# Fitting a helical minibinder to Ret finger protein-like 3

The target is the B30.2/SPRY domain of human Ret finger protein-like 3. Its site is a patch of loops where hydrophobic side chains lie among polar and charged ones.

Target sequence: EPKLKKILQMNPRMRKFQVDMTLDADTANNFLLISDDLRSVRSGLITQNRQDLAERFDVSVCILGSPRFTCGRHYWEVDVGTSTEWDLGVCRESVHCKGKIQLTTELGFWTVSLRDGSRLSASTVPLTFLLVDRKLQRVGIFLDMGMQNVSFFDAESGSHVYTFRSVSAEEPLRPFLAPSIPPNGDQGVLSICPL

Starting binder, 89 residues: SPAVDKLVEELVKIFEELMKENNGKISLEEFEEYLFKVMRKVKEAGFSAEELEEFIRRFREYLDKALAGMPKFSAQMRRFFNILRNRFQ

This is the structural model for those sequences.
Amino acid sequence: EPKLKKILQMNPRMRKFQVDMTLDADTANNFLLISDDLRSVRSGLITQNRQDLAERFDVSVCILGSPRFTCGRHYWEVDVGTSTEWDLGVCRESVHCKGKIQLTTELGFWTVSLRDGSRLSASTVPLTFLLVDRKLQRVGIFLDMGMQNVSFFDAESGSHVYTFRSVSAEEPLRPFLAPSIPPNGDQGVLSICPL
Amino acid sequence: SPAVDKLVEELVKIFEELMKENNGKISLEEFEEYLFKVMRKVKEAGFSAEELEEFIRRFREYLDKALAGMPKFSAQMRRFFNILRNRFQ
């Protein structure tokens, strides 16, 4: 067995695969507020009167990114700022978006979630609780559909957070985001970082 | 619970002053700001699970009566109480 532990680090070459993406407003739950440039989202208590669409989350307060990934390697960063609660990752295109949803790998969600400002977990069944050296402010997400992996990083330090393996590639995968309403002063804004 | 009694009484007083200042016509945005204040105070109170359920029951009953005939707030209220139950237990 190895006597030395390596510090896991984000491979700098992952940024070569960075995607210029926006959020897909047609999937957005009606409590979400989306910026004019379609890169930032927050949740409020006032419903937005958007059309009923088959692809819109009607109960769960979630939104998808614009890409539909079918193959290859893709990287994006989400600025979570000082938010104390969020969910980020990828999901199958075919996920059920009506009614209350559960974020589990079995249901086609590969997500990392923050609760209460400090409890970080991956969407495995049962949940995998994660430890990080410091509070995440920018999350890097690397999808390798060939290897069937989704990896999460602290984009500021490059530290690895978690890797899902055996991520199904039978259908397109889409970026997934769910901001939350914080109890104290935190606006809960999630922002897709530009190239 | 005396802690629940105290907070409900305080929040009711604040809401009734808000309604009076606005001649009974508050905007969705004004109600949102009030509900954010309620969330902060519930967090600060540090209720037990039993106290939180008591608070939710009593405060929801109050708001249902106070906003009877104003259906535009129904979705806000449902979302608000869902958040309280799920986040502060």

Binder helices 2 and 4 initially lie against target F31, L45 and I46 and the loop around target I181. Below, target residues are always labelled as such; all others belong to the binder.

The structures and binding effects described here come from prediction, not measurement. Each design applies script-chosen swaps to the incumbent, the best design so far, and its swaps carry forward only if it replaces that incumbent.

## 1. R79→H/N86→D

Bottom line on R79→H/N86→D: improved predicted binding. On helix 4, H79 keeps arginine's contacts with target F31 and L45, but gives up target V61 and hydrogen bonds to target S43 and the target G44 backbone. N86 has no steady partner, whereas D86 forms a salt bridge with target K100. That charge pair may outweigh the lost bonds, although neither swap is tested alone. This design becomes the incumbent.

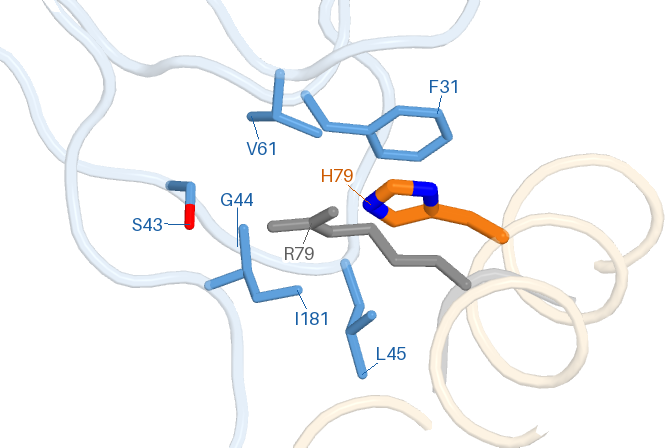
R79→H beside target F31, S43, G44, L45 and V61, with the old side chain gray, the new one orange and target residues blue. Dashes in these pictures mark polar contacts in a single prediction; only those that persist from model to model count as bonds in the text.

## 2. Q76→K/F80→K

The predicted binding outcome for Q76→K/F80→K, against the incumbent, is a large loss. On helix 4, Q76 rests against target L45 and F80 grazes it. With both replaced, the binder cannot be placed reliably, plausibly because positive charges are costly to bury beside a leucine.

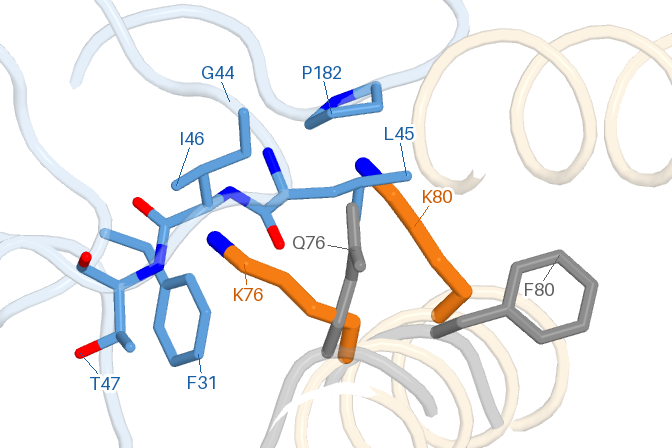
Q76→K/F80→K laid onto the earlier pose, near target F31, L45 and I46.

## 3. V8→L/L28→P/F80→Y

The V8→L/L28→P/F80→Y design is predicted to bind far worse than the incumbent. V8, on helix 1, has no lasting target contact; L28, on helix 2, meets target I46; F80 brushes target L45. No dependable binding arrangement emerges. Proline could remove packing and distort the helix, but the other swaps may share responsibility.

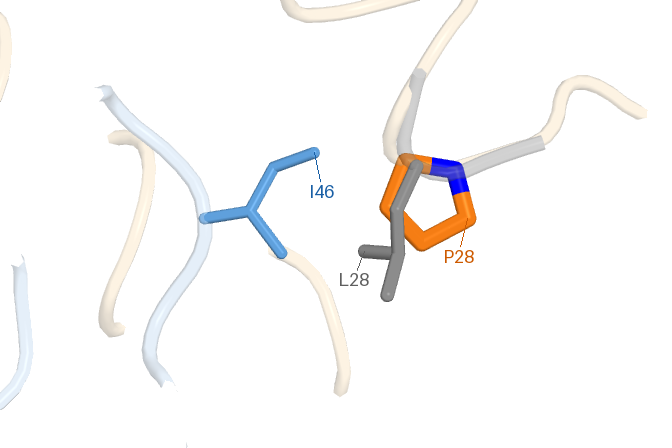
L28→P beside target I46.

## 4. M39→F/A75→L

For modelled binding, M39→F/A75→L is very harmful. In the incumbent, M39 on helix 2 lies against target P182 and P183, while A75 on helix 4 skims target F31 and T47. Both replacements add bulk, so crowding is a reasonable guess, though the resulting complex is too uncertain to show it.

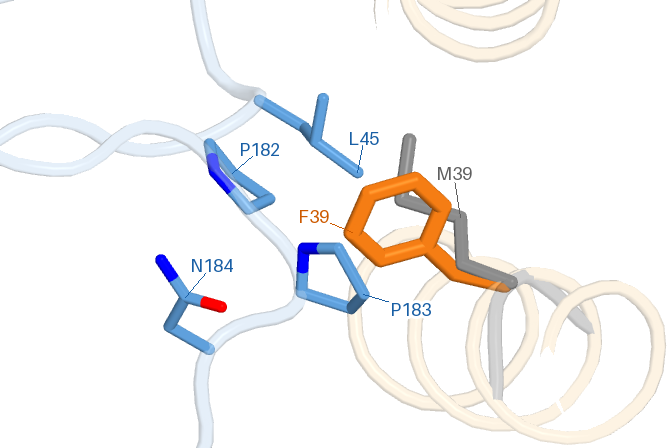
M39→F laid onto the earlier pose, near target L45, P182, P183 and N184.

## 5. E29→L/L35→T/Q76→Y

With E29→L/L35→T/Q76→Y, predicted binding is greatly diminished. E29 and L35, on helix 2, contact target I46 and L45 respectively, and Q76 also meets target L45. The new design finds no convincing position. Threonine's weaker helix preference or tyrosine's bulk could upset the fit around this loop.

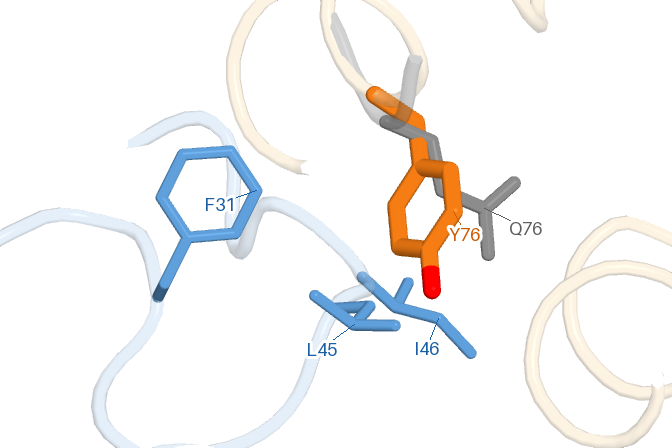
Q76→Y laid onto the earlier pose, near target F31, L45 and I46.

## 6. E32→D/I83→A

Bottom line on E32→D/I83→A: much poorer predicted binding. E32, on helix 2, hydrogen-bonds to the target L45 backbone and lies along target L45 and I46. I83, on helix 4, meets target I181. Placement becomes unreliable, perhaps because both side chains now fall short: aspartate keeps glutamate's charge but not its reach.

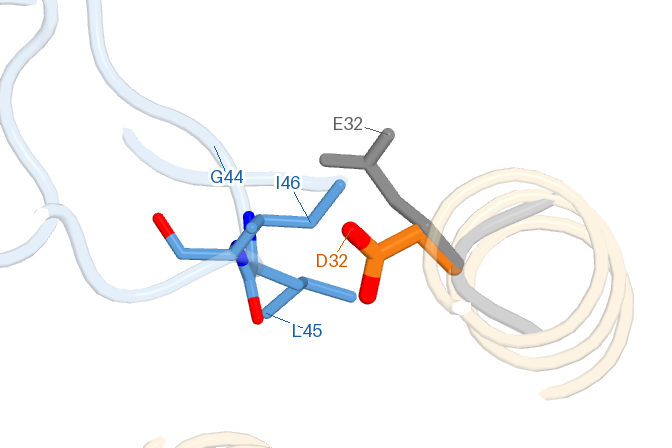
E32→D laid onto the earlier pose, near target G44, L45 and I46.

## 7. E29→I/L35→V

The computed outcome for E29→I/L35→V, relative to the incumbent, is a large loss of binding. The original side chains cover target I46 and L45; their replacements yield no trustworthy complex. Both are hydrophobic, but they branch close to the backbone, which may suit helix 2 and its packing poorly.

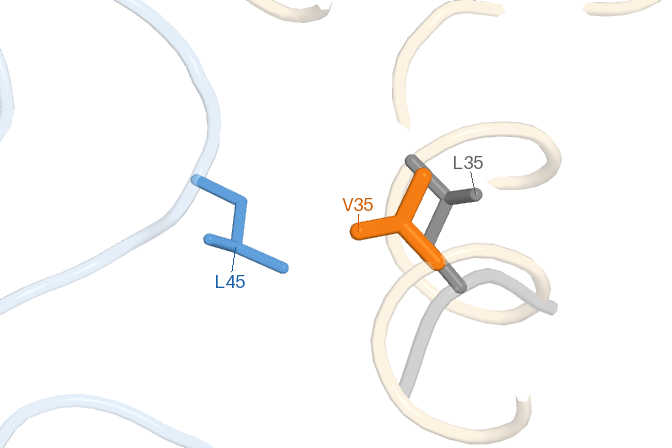
L35→V beside target L45.

## 8. F59→H/A75→P

The F59→H/A75→P design is expected to be a far worse binder than the incumbent. Position 59, on helix 3, has no steady target contact before or after. P75 keeps alanine's light touch on target F31 but not target T47, and Q76 loses contact with target L45. Proline may disturb helix 4, while histidine could weaken the binder's internal packing.

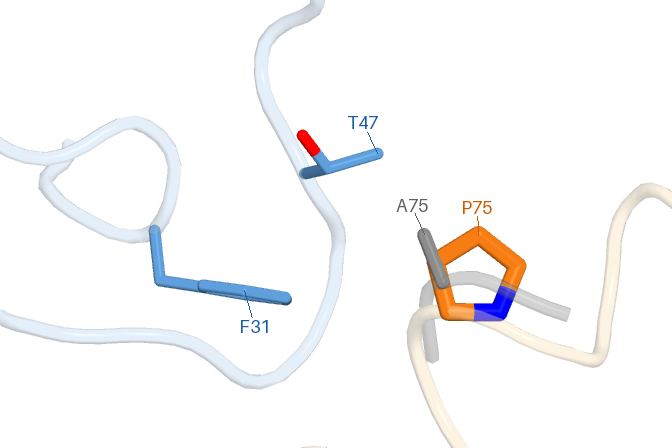
A75→P beside target F31 and T47.

## 9. E32→I/F80→Y/R87→G

For predicted binding, E32→I/F80→Y/R87→G is severely harmful. R87, on helix 4, forms a salt bridge with target E85 and leans on target I181; glycine has no side chain for either job. Isoleucine cannot supply E32's hydrogen bond, and tyrosine adds a hydroxyl near target L45. Any of these could explain why the bound position becomes uncertain.

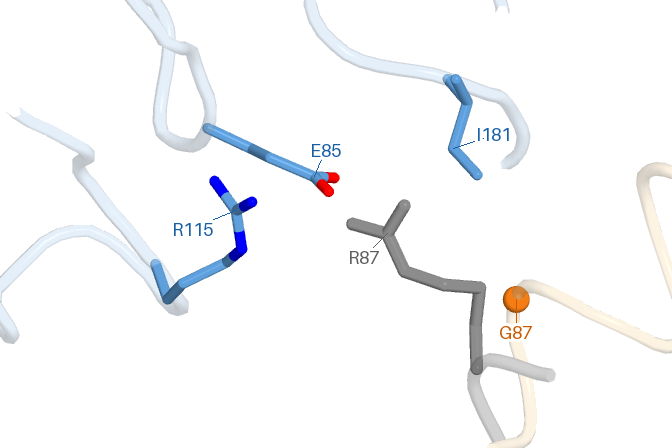
R87→G laid onto the earlier pose, near target E85, R115 and I181.

## 10. E29→F/M39→W/D86→Q

With E29→F/M39→W/D86→Q, modelled binding is sharply diminished. Large rings replace the flexible side chains touching target I46, P182 and P183, and neutral glutamine cannot keep D86's salt bridge with target K100. Without a reliable complex, crowding and lost charge pairing remain inferences.

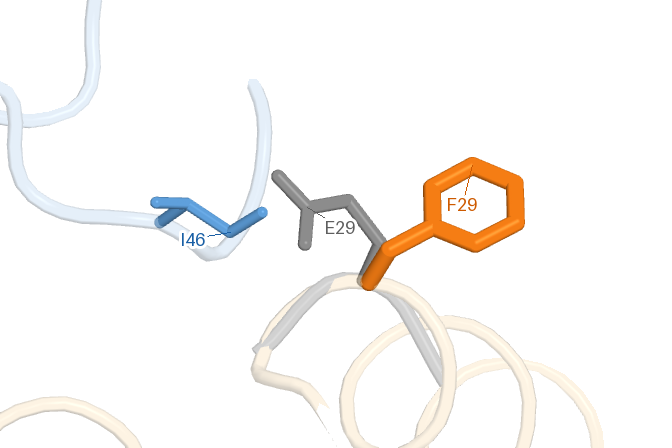
E29→F laid onto the earlier pose, near target I46.

## 11. E29→Q/E32→L/L35→Y

Bottom line on E29→Q/E32→L/L35→Y: far weaker computed binding. These swaps rebuild the face of helix 2 that covers target L45 and I46, and no clear docking results. Leucine cannot reproduce E32's hydrogen bond to the target backbone, and tyrosine may be too large for position 35.

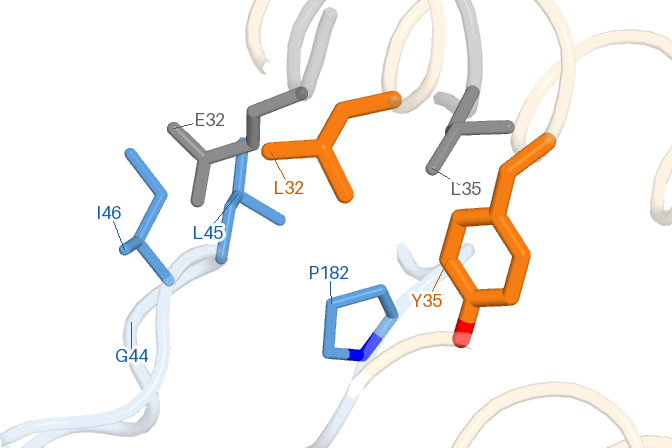
E32→L/L35→Y beside target G44, L45, I46 and P182.

## 12. K6→A/R87→K

The predicted binding outcome for K6→A/R87→K, against the incumbent, is a gain. K87 keeps the salt bridge with target E85 while dropping arginine's contact with target I181, suggesting that charge is what matters here. Position 6, on helix 1, has no steady target partner either way. The contacts alone do not explain the gain. Both swaps carry forward.

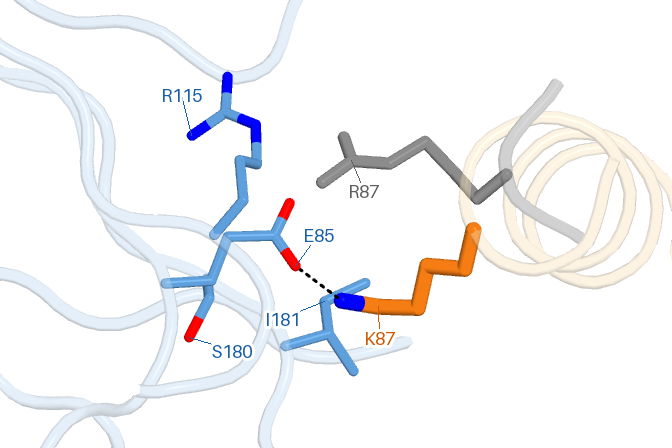
R87→K beside target E85, R115, S180 and I181.

## 13. F59→Q/I83→V

The F59→Q/I83→V design is predicted to bind far worse than the incumbent. The shorter V83 loses isoleucine's contact with target I181, the binder shifts, and H79 leaves target L45. Position 83 may need isoleucine's reach, although Q59, which like F59 has no steady target contact, could instead unsettle the fold.

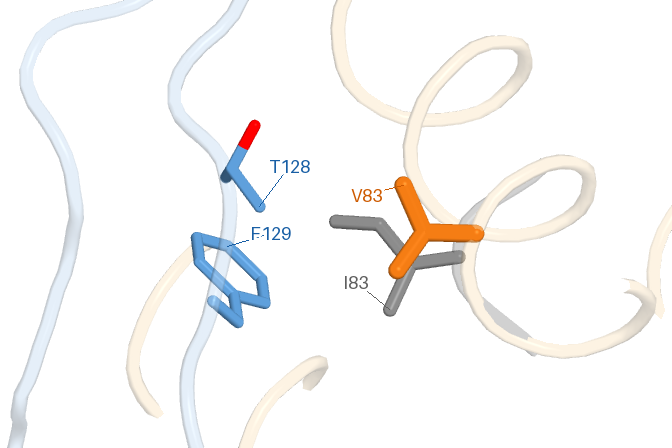
I83→V with the old binder laid onto the new pose, near target T128 and F129.

## 14. E29→R/E32→Q/F80→Y

For expected binding, E29→R/E32→Q/F80→Y is very harmful. The swaps reverse a charge beside target I46, neutralize the side chain bonded to the target L45 backbone, and enlarge the ring near that leucine. The binder's placement is unresolved. Glutamine can still hydrogen-bond, so either E32's charge matters or the accompanying swaps do the damage.

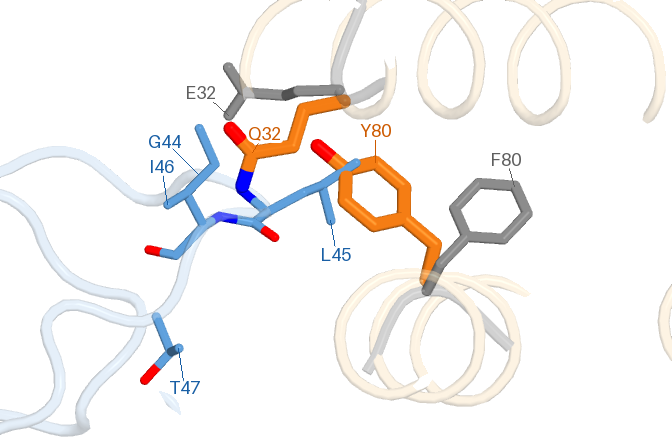
E32→Q/F80→Y laid onto the earlier pose, near target G44, L45, I46 and T47.

## 15. L35→Q/R40→A/M70→Q

With L35→Q/R40→A/M70→Q, predicted binding is enhanced. Q35 keeps leucine's contact with target L45, perhaps through its flexible methylene groups. A40, on helix 2, only grazes target P183 and N184, as R40 does, and loop position 70 remains without a steady partner. Meanwhile F80 settles against target L45. That closer packing may underlie the gain, though no single swap can claim it. All three join the incumbent.

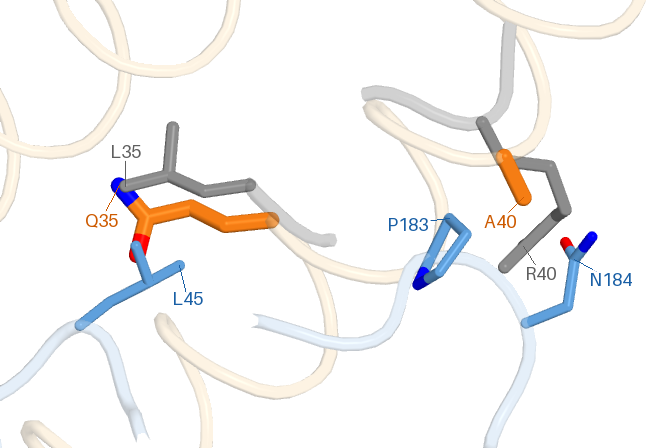
L35→Q/R40→A beside target L45, P183 and N184.

## 16. A75→P/F80→Y

Bottom line on A75→P/F80→Y: much poorer modelled binding. In the incumbent, A75 brushes target F31 and T47, and F80 sits against target L45. The new design has no credible bound position. Proline may strain helix 4, and tyrosine's hydroxyl may be hard to accommodate in a hydrophobic contact.

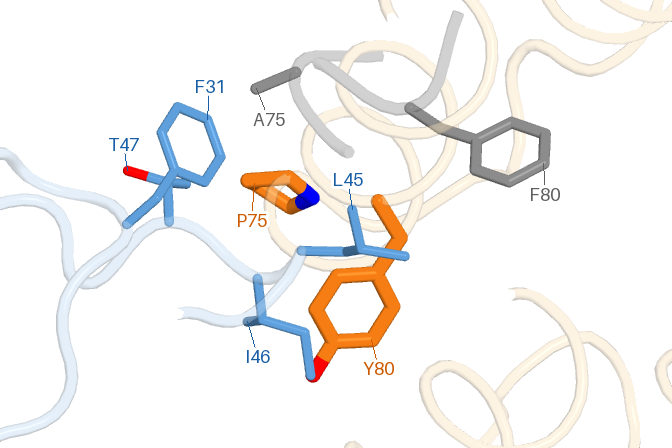
A75→P/F80→Y laid onto the earlier pose, near target F31, L45, I46 and T47.

## The resulting binder

Design 15 is the best overall, carrying K6→A/L35→Q/R40→A/M70→Q/R79→H/N86→D/R87→K. It is predicted to bind far better than the start, with a confidently modelled interface.

Final sequence: SPAVDALVEELVKIFEELMKENNGKISLEEFEEYQFKVMAKVKEAGFSAEELEEFIRRFREYLDKALAGQPKFSAQMRHFFNILRDKFQ

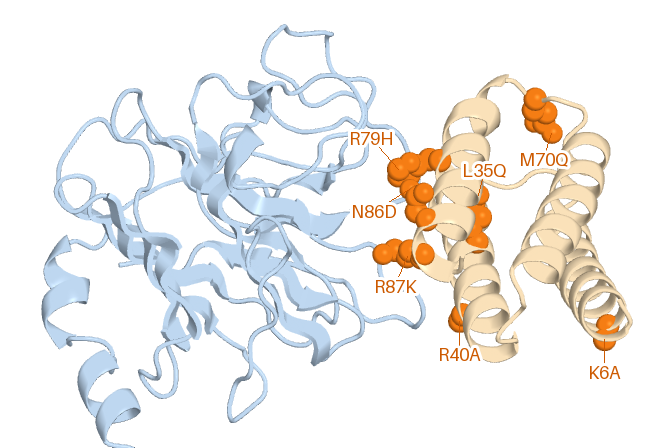
The final complex, with the target pale blue, the binder pale orange and side chains that differ from the start as orange spheres.

## What this target wants

The predictions favor close cover of the target's hydrophobic loop residues. E32, Q35, F36, Q76, H79 and F80 surround target L45, with H79 also meeting target F31. L28, E29 and E32 cover target I46, and the hydrophobic F36, M39 and I83 meet target I181. Fit appears to count for more than hydrophobicity alone, since glutamine serves at position 35.

Among polar contacts, they favor glutamate at 32 to reach the target L45 backbone and a positive side chain at 87 for target E85. Aspartate at 86 can pair with target K100, although that bridge is not a steady feature of the final interface.

They disfavor designs with proline at 28 or 75, rings at 39, shorter side chains at 83, tyrosine or lysine at 76 or 80, threonine, valine or tyrosine at 35, or replacements for E29, E32 or F59. Every swap is tested in company, so these cautions apply to combinations and only tentatively to single residues.